An arginine at the start of a glycine-rich loop is the landmark of this site on the target, a bacterial acetyltransferase of the GNAT family. The binder is a helical minibinder of 84 residues. Every structure here, and every gain, loss or tie, is computed rather than measured.

Target sequence: MNTIAEAVLTLREVRGSDAELRHLSALLAAMDDEAPLPLATMRERYATMRRYPDYRCYMMVDEDEVPLGTFSLLVFPVMVHDGRPEAIVEAVVVAPSARGRGVGKAMMREAMRLAREAGAAKLVLSSNARRLQAHQFYRRLGFTEHGISFSIEL

Starting binder: MSEEDEELVEELEEAQDEYQELIRENSGSEFDRKLDEADAIMERIQELVEELEENGVELSEEIERRFEYLENKTDDANLDQDNR

Folding the sequences together gives this model.
Amino acid sequence: MNTIAEAVLTLREVRGSDAELRHLSALLAAMDDEAPLPLATMRERYATMRRYPDYRCYMMVDEDEVPLGTFSLLVFPVMVHDGRPEAIVEAVVVAPSARGRGVGKAMMREAMRLAREAGAAKLVLSSNARRLQAHQFYRRLGFTEHGISFSIEL
Amino acid sequence: MSEEDEELVEELEEAQDEYQELIRENSGSEFDRKLDEADAIMERIQELVEELEENGVELSEEIERRFEYLENKTDDANLDQDNR
Repeated sequence: MNTIAEAVLTLREVRGSDAELRHLSALLAAMDDEAPLPLATMRERYATMRRYPDYRCYMMVDEDEVPLGTFSLLVFPVMVHDGRPEAIVEAVVVAPSARGRGVGKAMMREAMRLAREAGAAKLVLSSNARRLQAHQFYRRLGFTEHGISFSIEL
Repeated sequence: MSEEDEELVEELEEAQDEYQELIRENSGSEFDRKLDEADAIMERIQELVEELEENGVELSEEIERRFEYLENKTDDANLDQDNR
């Protein structure tokens, strides 16, 4: 018996309907342990994101269309190398109630597929230096370490 | 299976039980505050699974199912916390 068949996961692109934005707001609030952002705020942020040519938001749903997780994917051109764009995956959330079902792995595999279909030369992410289990997870997915990420508060 | 391998399987089951207890005692955001502890237990579980596989030991379906669930839970939680 194939245990993968017990969990049917489907990727949906968020297209900005009020229902989608309410679901997205709830998922993001779970990550921050804060109240969900108001729908009006979500509409404004979604519209801003969509002004970028290839910056899209996705939700992973189960067979009943229940949102289990989300991620965003930015595909952007670069002026160097061989002219292929690069991709960045951001804002990855797995609903706490959905953890353990392979949702994170499925979403990361979909992000890799989408980046490849967009012609990106690579898919990048940043990982907290202290999250060793996260590093192992990315390695199991095929990512390689390339350096240290630096940030500055502005 | 050798007596040493039987002890390793017992250690694996105990580590899986320990992780499961952590989950039972810490729901939602409380689990995230314990992520370092969960990671340490998962590392131990992964080491035991690797050693048993190197020894050629076939793990029961229940042990393998628990391992997959716990590893997925660890991965999912770390994805959320590692969001940058």

The binder's third helix runs along that loop, target R99 to G102, and reaches nonpolar target residues including V92, V94 and F137. Its second helix offers aspartates to target R99 and R131 and also meets target Q133. Below, residues belong to the binder unless assigned to the target, and the baseline is the best design so far.

## Candidate 1: M42S and D76F

Under M42S and D76F, predicted affinity drops sharply, so the baseline stays. M42 in helix 2 normally rests against target Q133. D76 in helix 3 lies against target V94 and R99 and hydrogen bonds to the target backbone at G100 and G104. Phenylalanine cannot make those bonds, a plausible cause, but the variant has no reliable pose and the two replacements are not separated.

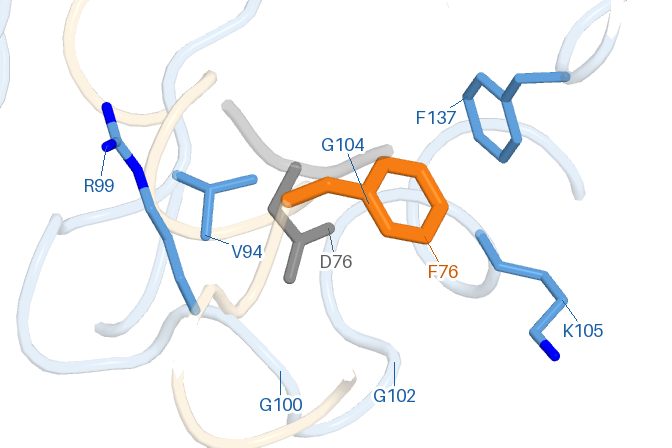
D76F laid onto the earlier pose near target V94, R99, G100 and G104, with the old side chain gray, the new one orange and target residues blue. In every panel, a dashed line is a polar contact in that particular model; the text counts only contacts that most of the models share.

## Candidate 2: E43T and D80N

The pair E43T and D80N outperforms the baseline in predicted binding, and both carry forward. In helix 2, E43 only grazes target Q133, whereas T43 hydrogen bonds to it. In helix 3, N80 keeps the aspartate's contact with target V93 and its bond to the backbone of target V94. It gives up packing against that valine and a salt bridge to target R99, while L79 loses target M108. The salt bridge appears dispensable, though either replacement could supply the gain.

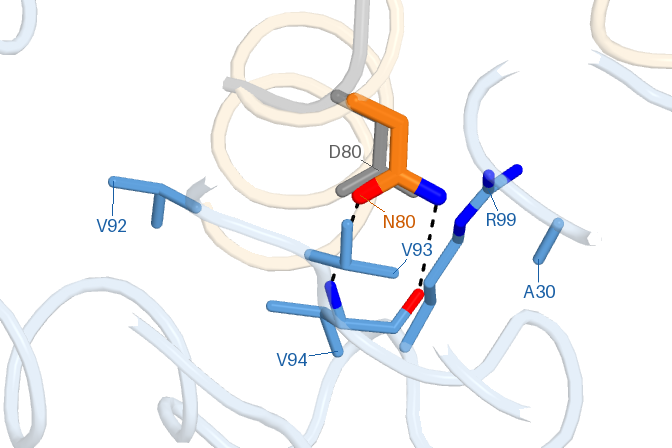
D80N beside target V92, V93, V94 and R99.

## Candidate 3: N83I

With N83I, the binder is expected to bind much as before, so N83 stays. Near the end of helix 3, this asparagine touches target M31 and bonds to the backbone of target A91 and V92. Isoleucine holds target V92 through a backbone-to-backbone bond and fits against target E90, V92, M108, L125 and Y138. Added nonpolar packing may offset the lost polar contact.

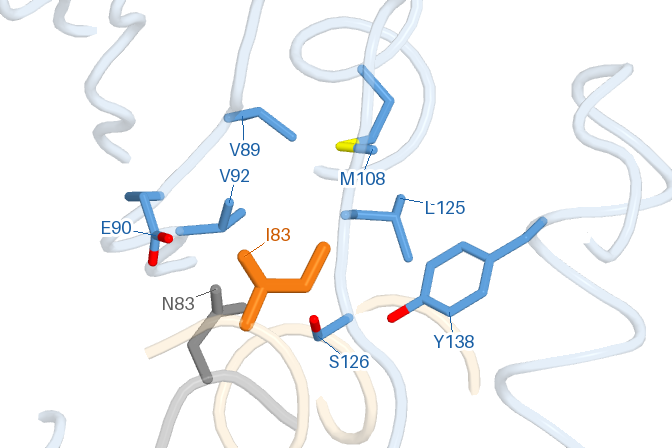
N83I among target E90, V92, M108, L125 and Y138.

## Candidate 4: Y69F and R84Q

For Y69F with R84Q, the prediction is that binding holds, and neither is kept. Either ring at position 69 in helix 3 lies against target G100, suggesting the hydroxyl adds little. The terminal R84 contacts target M31 and forms a salt bridge with target D32, while glutamine only brushes them, at no evident net cost.

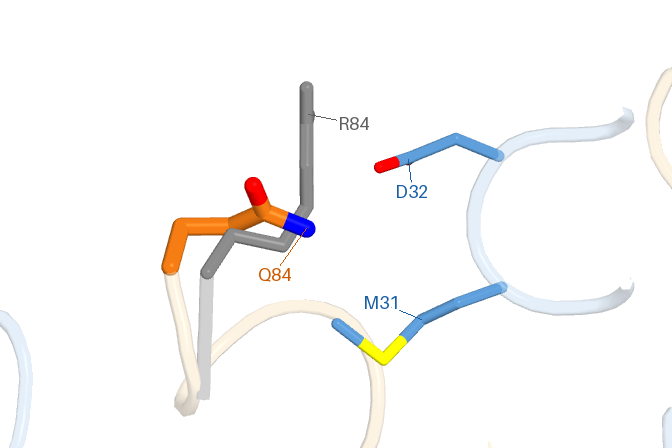
R84Q next to target M31 and D32.

## Candidate 5: R33Y and E68I

In this binder, R33Y and E68I leave modelled binding about the same, and the baseline stands. Position 33 in helix 2 trades a salt bridge with target D33 for a hydrogen bond. Position 68 in helix 3 has no stable target contact either way. N72 picks up a bond to the backbone of target G100, without an overall benefit.

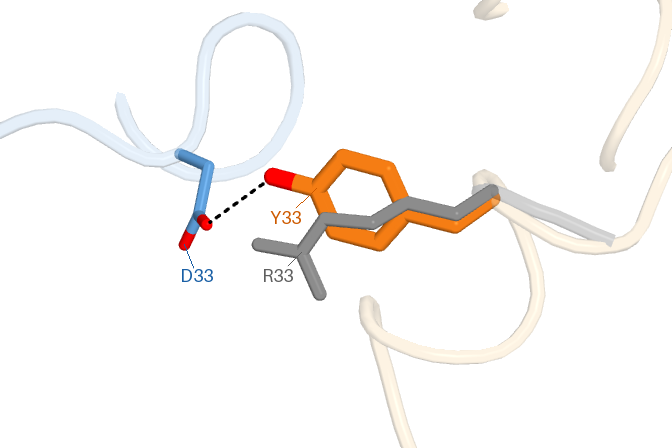
R33Y beside target D33.

## Candidate 6: K73W and D76L

With K73W and D76L, computed affinity falls steeply, and both are discarded. K73 in helix 3 only skims target R99 and G100, whereas D76 bonds to the target backbone. The variant cannot be placed with confidence. Leucine branches like aspartate but has no side-chain oxygens to accept hydrogen bonds, which again casts suspicion on position 76, although the bulky tryptophan may contribute.

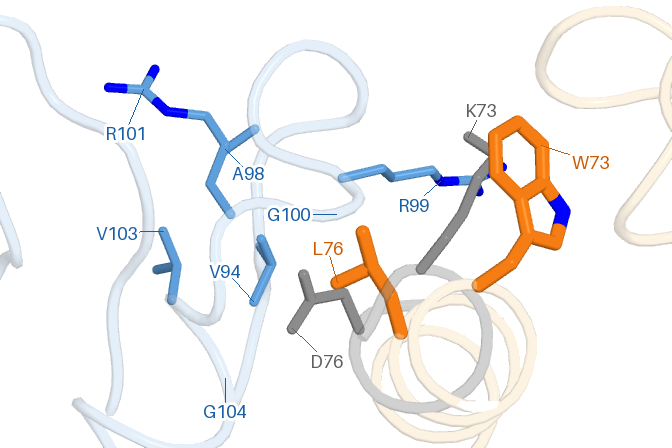
D76L and K73W near target V94, R99, G100 and G104.

## Candidate 7: R84L

Under R84L, predicted affinity holds steady, and the baseline is retained. Leucine loses the arginine's contact with target M31 and its salt bridge to target D32, and finds no lasting partner. This single replacement suggests those contacts are worth little, perhaps because a chain end tends to be mobile and well solvated.

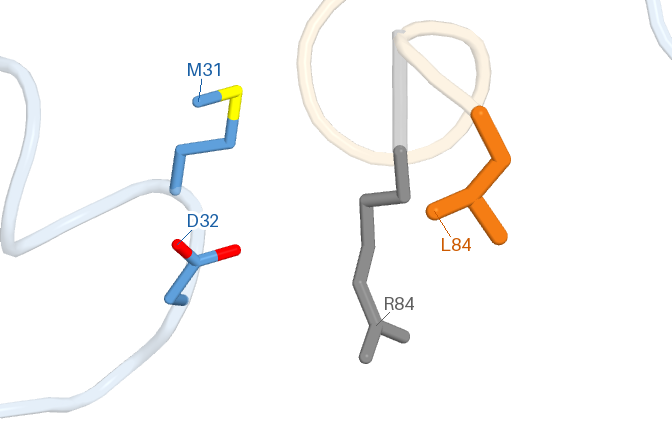
R84L with target M31 and D32.

## Candidate 8: E71K

E71K underperforms the baseline in predicted binding and is dropped. E71 in helix 3 lies against target R140 and forms a salt bridge with it. Lysine still touches that arginine but puts two positive charges together. The repulsion likely outweighs a new salt bridge from E68 to target K105 and new packing of K73 against target R99.

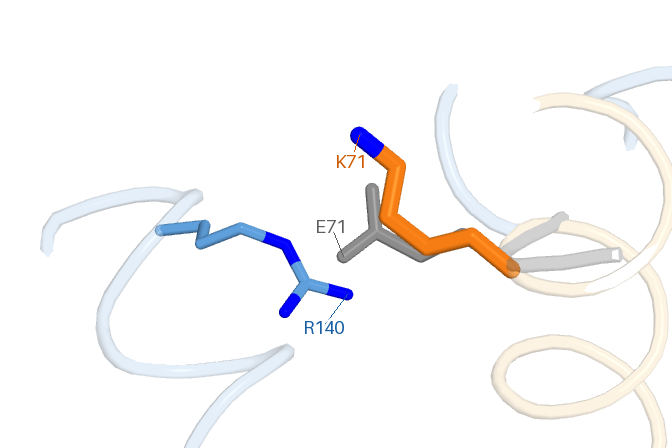
E71K beside target R140.

## Candidate 9: Q46A

With Q46A, the binder is expected to bind less avidly, so Q46 stays. This helix 2 glutamine hydrogen bonds to target Q133, while alanine makes no consistent contact. L35 also loses its packing against target R131. A polar side chain long enough to reach the target seems useful here.

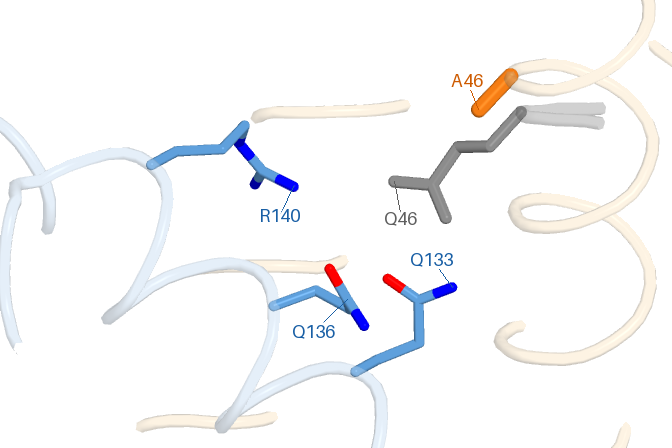
Q46A near target Q133, Q136 and R140.

## Candidate 10: D36E and E68Y

For D36E with E68Y, modelled binding worsens greatly, and neither is kept. In the baseline, D36 in helix 2 forms a salt bridge with target R131, and E68 has no regular target partner. Glutamate preserves the charge but adds a methylene, and tyrosine adds bulk. With no trustworthy pose for the variant, the contacts cannot show which matters.

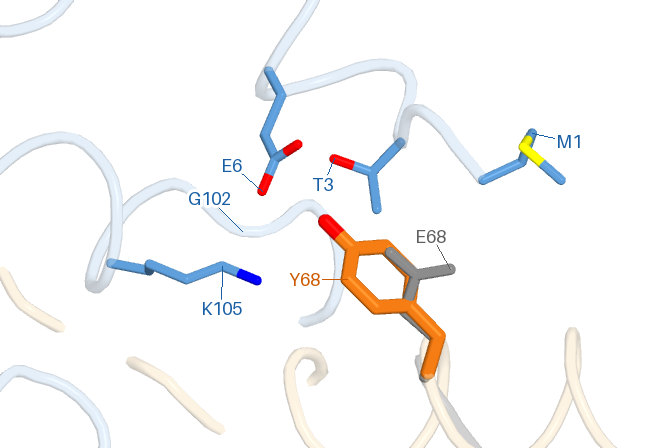
E68Y laid onto the earlier pose near target M1, T3, E6, G102 and K105.

## Candidate 11: D36E and N72W

Together, D36E and N72W strongly reduce predicted binding, leaving the baseline in place. E36 loses the salt bridge to target R131. In helix 3, W72 keeps the asparagine's contacts with target G100 and G102 and adds target R101, while K73 settles against the same loop. D36E is common to this loss and the previous one, so side-chain length may matter there, but neither candidate isolates it.

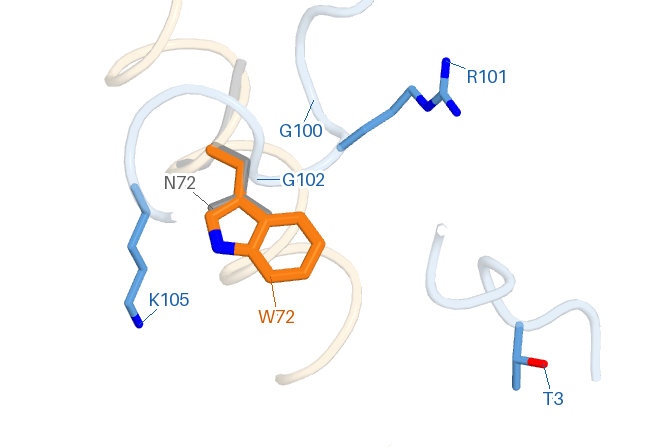
N72W against target G100, R101 and G102.

## Candidate 12: K73Y

With K73Y, computed affinity rises, and the replacement joins E43T and D80N in the baseline. Lysine hardly reaches target R99 and G100, whereas tyrosine packs against both, and N72 gains a bond to the backbone of target G100. A flat ring plausibly suits the arginine and the exposed glycine backbone. Removing a positive charge near that arginine may also help.

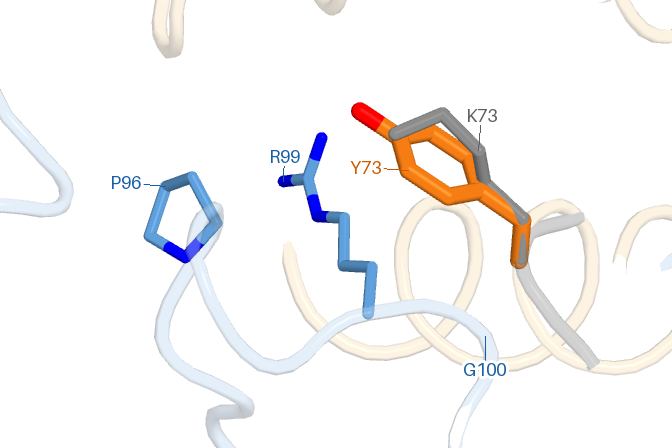
K73Y beside target P96, R99 and G100.

## Candidate 13: F31R and D75W

Under F31R and D75W, predicted affinity goes down, and both are set aside. Position 31 in helix 2 merely shifts a glancing contact from target R99 to target D32. In helix 3, W75 still touches target F137 and adds a bond to target Q133, but only packs against target R140 where D75 makes a salt bridge. Losing that charge pair is a plausible cause, in line with E71K, though the bonds from S29 to target D33 and from N72 to target G100 also disappear.

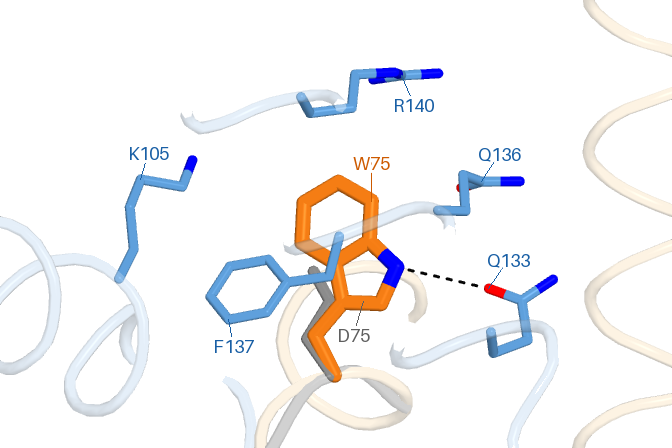
D75W among target Q133, F137 and R140.

## Candidate 14: L35E and N78S

The pair L35E and N78S trails the baseline in predicted binding and is not adopted. E35 in helix 2 keeps leucine's contact with target R131 and adds a salt bridge. S78 in helix 3 stays against target A134, and both it and Q81 gain hydrogen bonds to target R131. However, D36 loses its salt bridge to that arginine, so the new partners may be displacing a more valuable one.

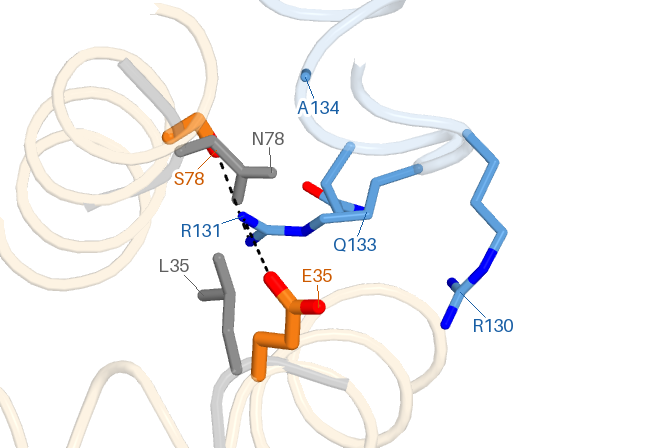
N78S and L35E around target R130, R131, Q133 and A134.

## Candidate 15: R65M and Y69F

With R65M and Y69F, the binder is expected to bind about as before, so the baseline stays. Neither arginine nor methionine at position 65 in helix 3 engages the target consistently. F69 again preserves the tyrosine's contact with target G100. N83 loses its packing against target A91 without an apparent penalty.

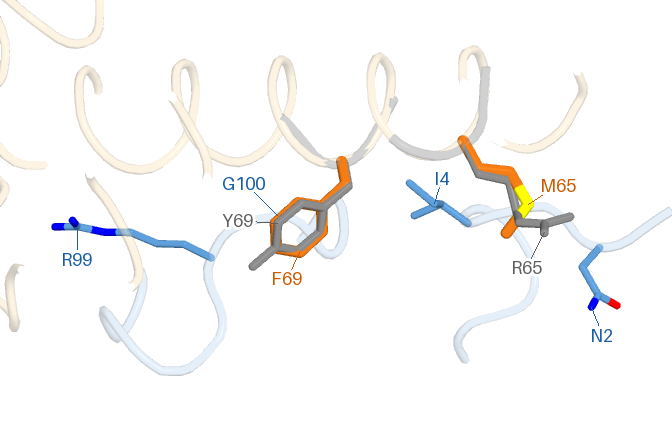
Y69F and R65M with target N2, I4, R99 and G100.

## Candidate 16: F31M and D76V

For F31M with D76V, computed binding is far weaker, and both are rejected. No dependable pose emerges. F31 has only a marginal contact with target R99 to lose, while valine cannot reproduce the bonds from D76 to target G100 and G104. That makes position 76 the likelier cause.

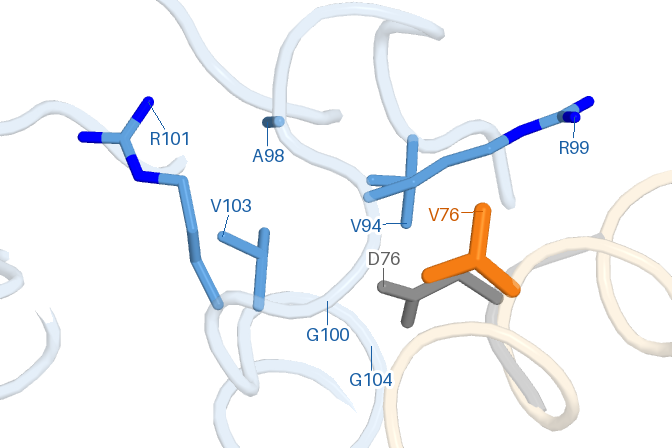
D76V near target V94, R99, G100 and G104.

## Candidate 17: D76F

On its own, D76F greatly reduces predicted binding, so D76 stays. The ring finds packing against target V94, G104, M108, F137 and Y138, but the aspartate's bonds to the backbone of target G100 and G104 are gone. So are the D36 salt bridge to target R131, the N72 bond to target G100 and the T74 contact with target Q133.

Here the loss belongs to one replacement. Where a glycine-rich loop enters a helix, free backbone NH groups often cradle an anion. D76 probably fills such a site and helps position the whole binder, a job that hydrophobic packing does not take over.

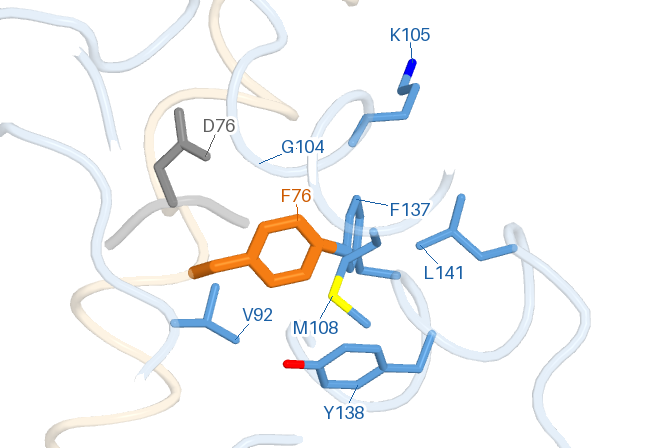
D76F, with the old binder laid onto the new pose, among target G104, M108, F137 and Y138.

## Candidate 18: E6K and T43S

With E6K and T43S, modelled affinity stays about where it was, and neither is carried forward. Position 6 in helix 1 has no persistent target contact with either charge. Serine retains the threonine's hydrogen bond to target Q133, suggesting that the methyl group at position 43 contributes little.

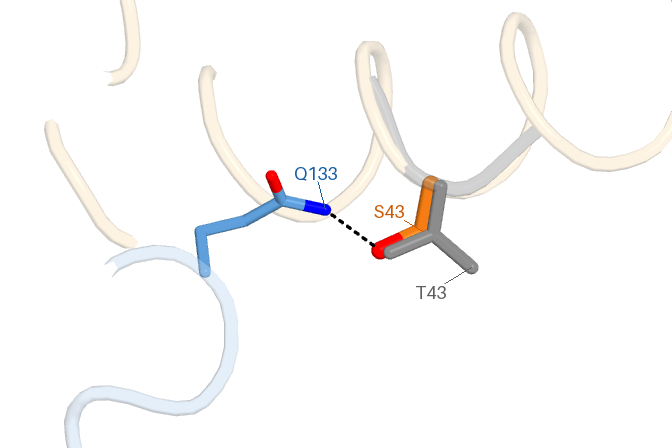
T43S beside target Q133.

## Candidate 19: N72F and D76F

Under N72F and D76F, predicted affinity plunges, and the baseline stands. N72 and D76 both normally bond to the backbone of target G100, with D76 also holding target G104. Phenyl rings can do neither job, and the variant has no convincing pose. Since D76F alone causes a large loss, the effect of N72F remains unknown.

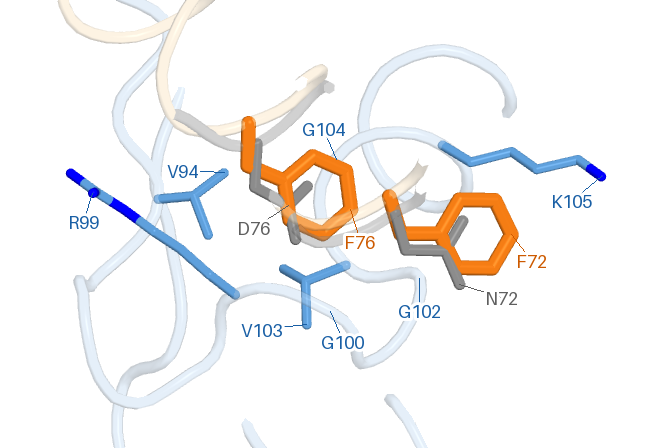
D76F and N72F near target R99, G100, G102 and G104.

## What this target wants

The best design is candidate 12, which carries E43T, K73Y and D80N. It is predicted to bind better than the starting binder, and its interface is modelled with confidence.

Final binder: MSEEDEELVEELEEAQDEYQELIRENSGSEFDRKLDEADAIMTRIQELVEELEENGVELSEEIERRFEYLENYTDDANLNQDNR

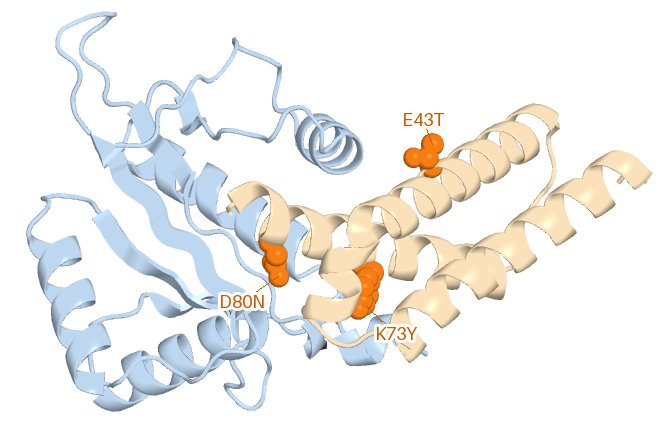
The whole final complex, with the target pale blue, the binder pale orange and the E43T, K73Y and D80N side chains as orange spheres.

Above all, the predictions favor aspartate at position 76, bonded to the backbone of target G100 and G104. Every candidate with a hydrophobic residue there fares far worse. Nearby, they favor tyrosine at 73 against target R99 and G100, and accept either tyrosine or phenylalanine at 69. Further along, the model places L79 against target V92, F137 and Y138, N80 on the backbone of target V94, and D82 against target S127, N128 and Y138, although L79 and D82 are never varied.

The predictions also favor acids facing the target's arginines: E71 and probably D75 for target R140, and probably the short D36 for target R130 and R131. Target Q133 appears best served by hydrogen bonding partners, namely glutamine at 46 and a small hydroxyl side chain at 43. Positions 6, 33, 65, 83 and 84 tolerate the replacements tried, with no predicted gain.

The changes they disfavor are a positive charge at 71, truncation of Q46, and exchanges of established polar contacts for bulk at 76 and possibly 75. Adding partners around target R131 at the expense of D36 also looks unhelpful.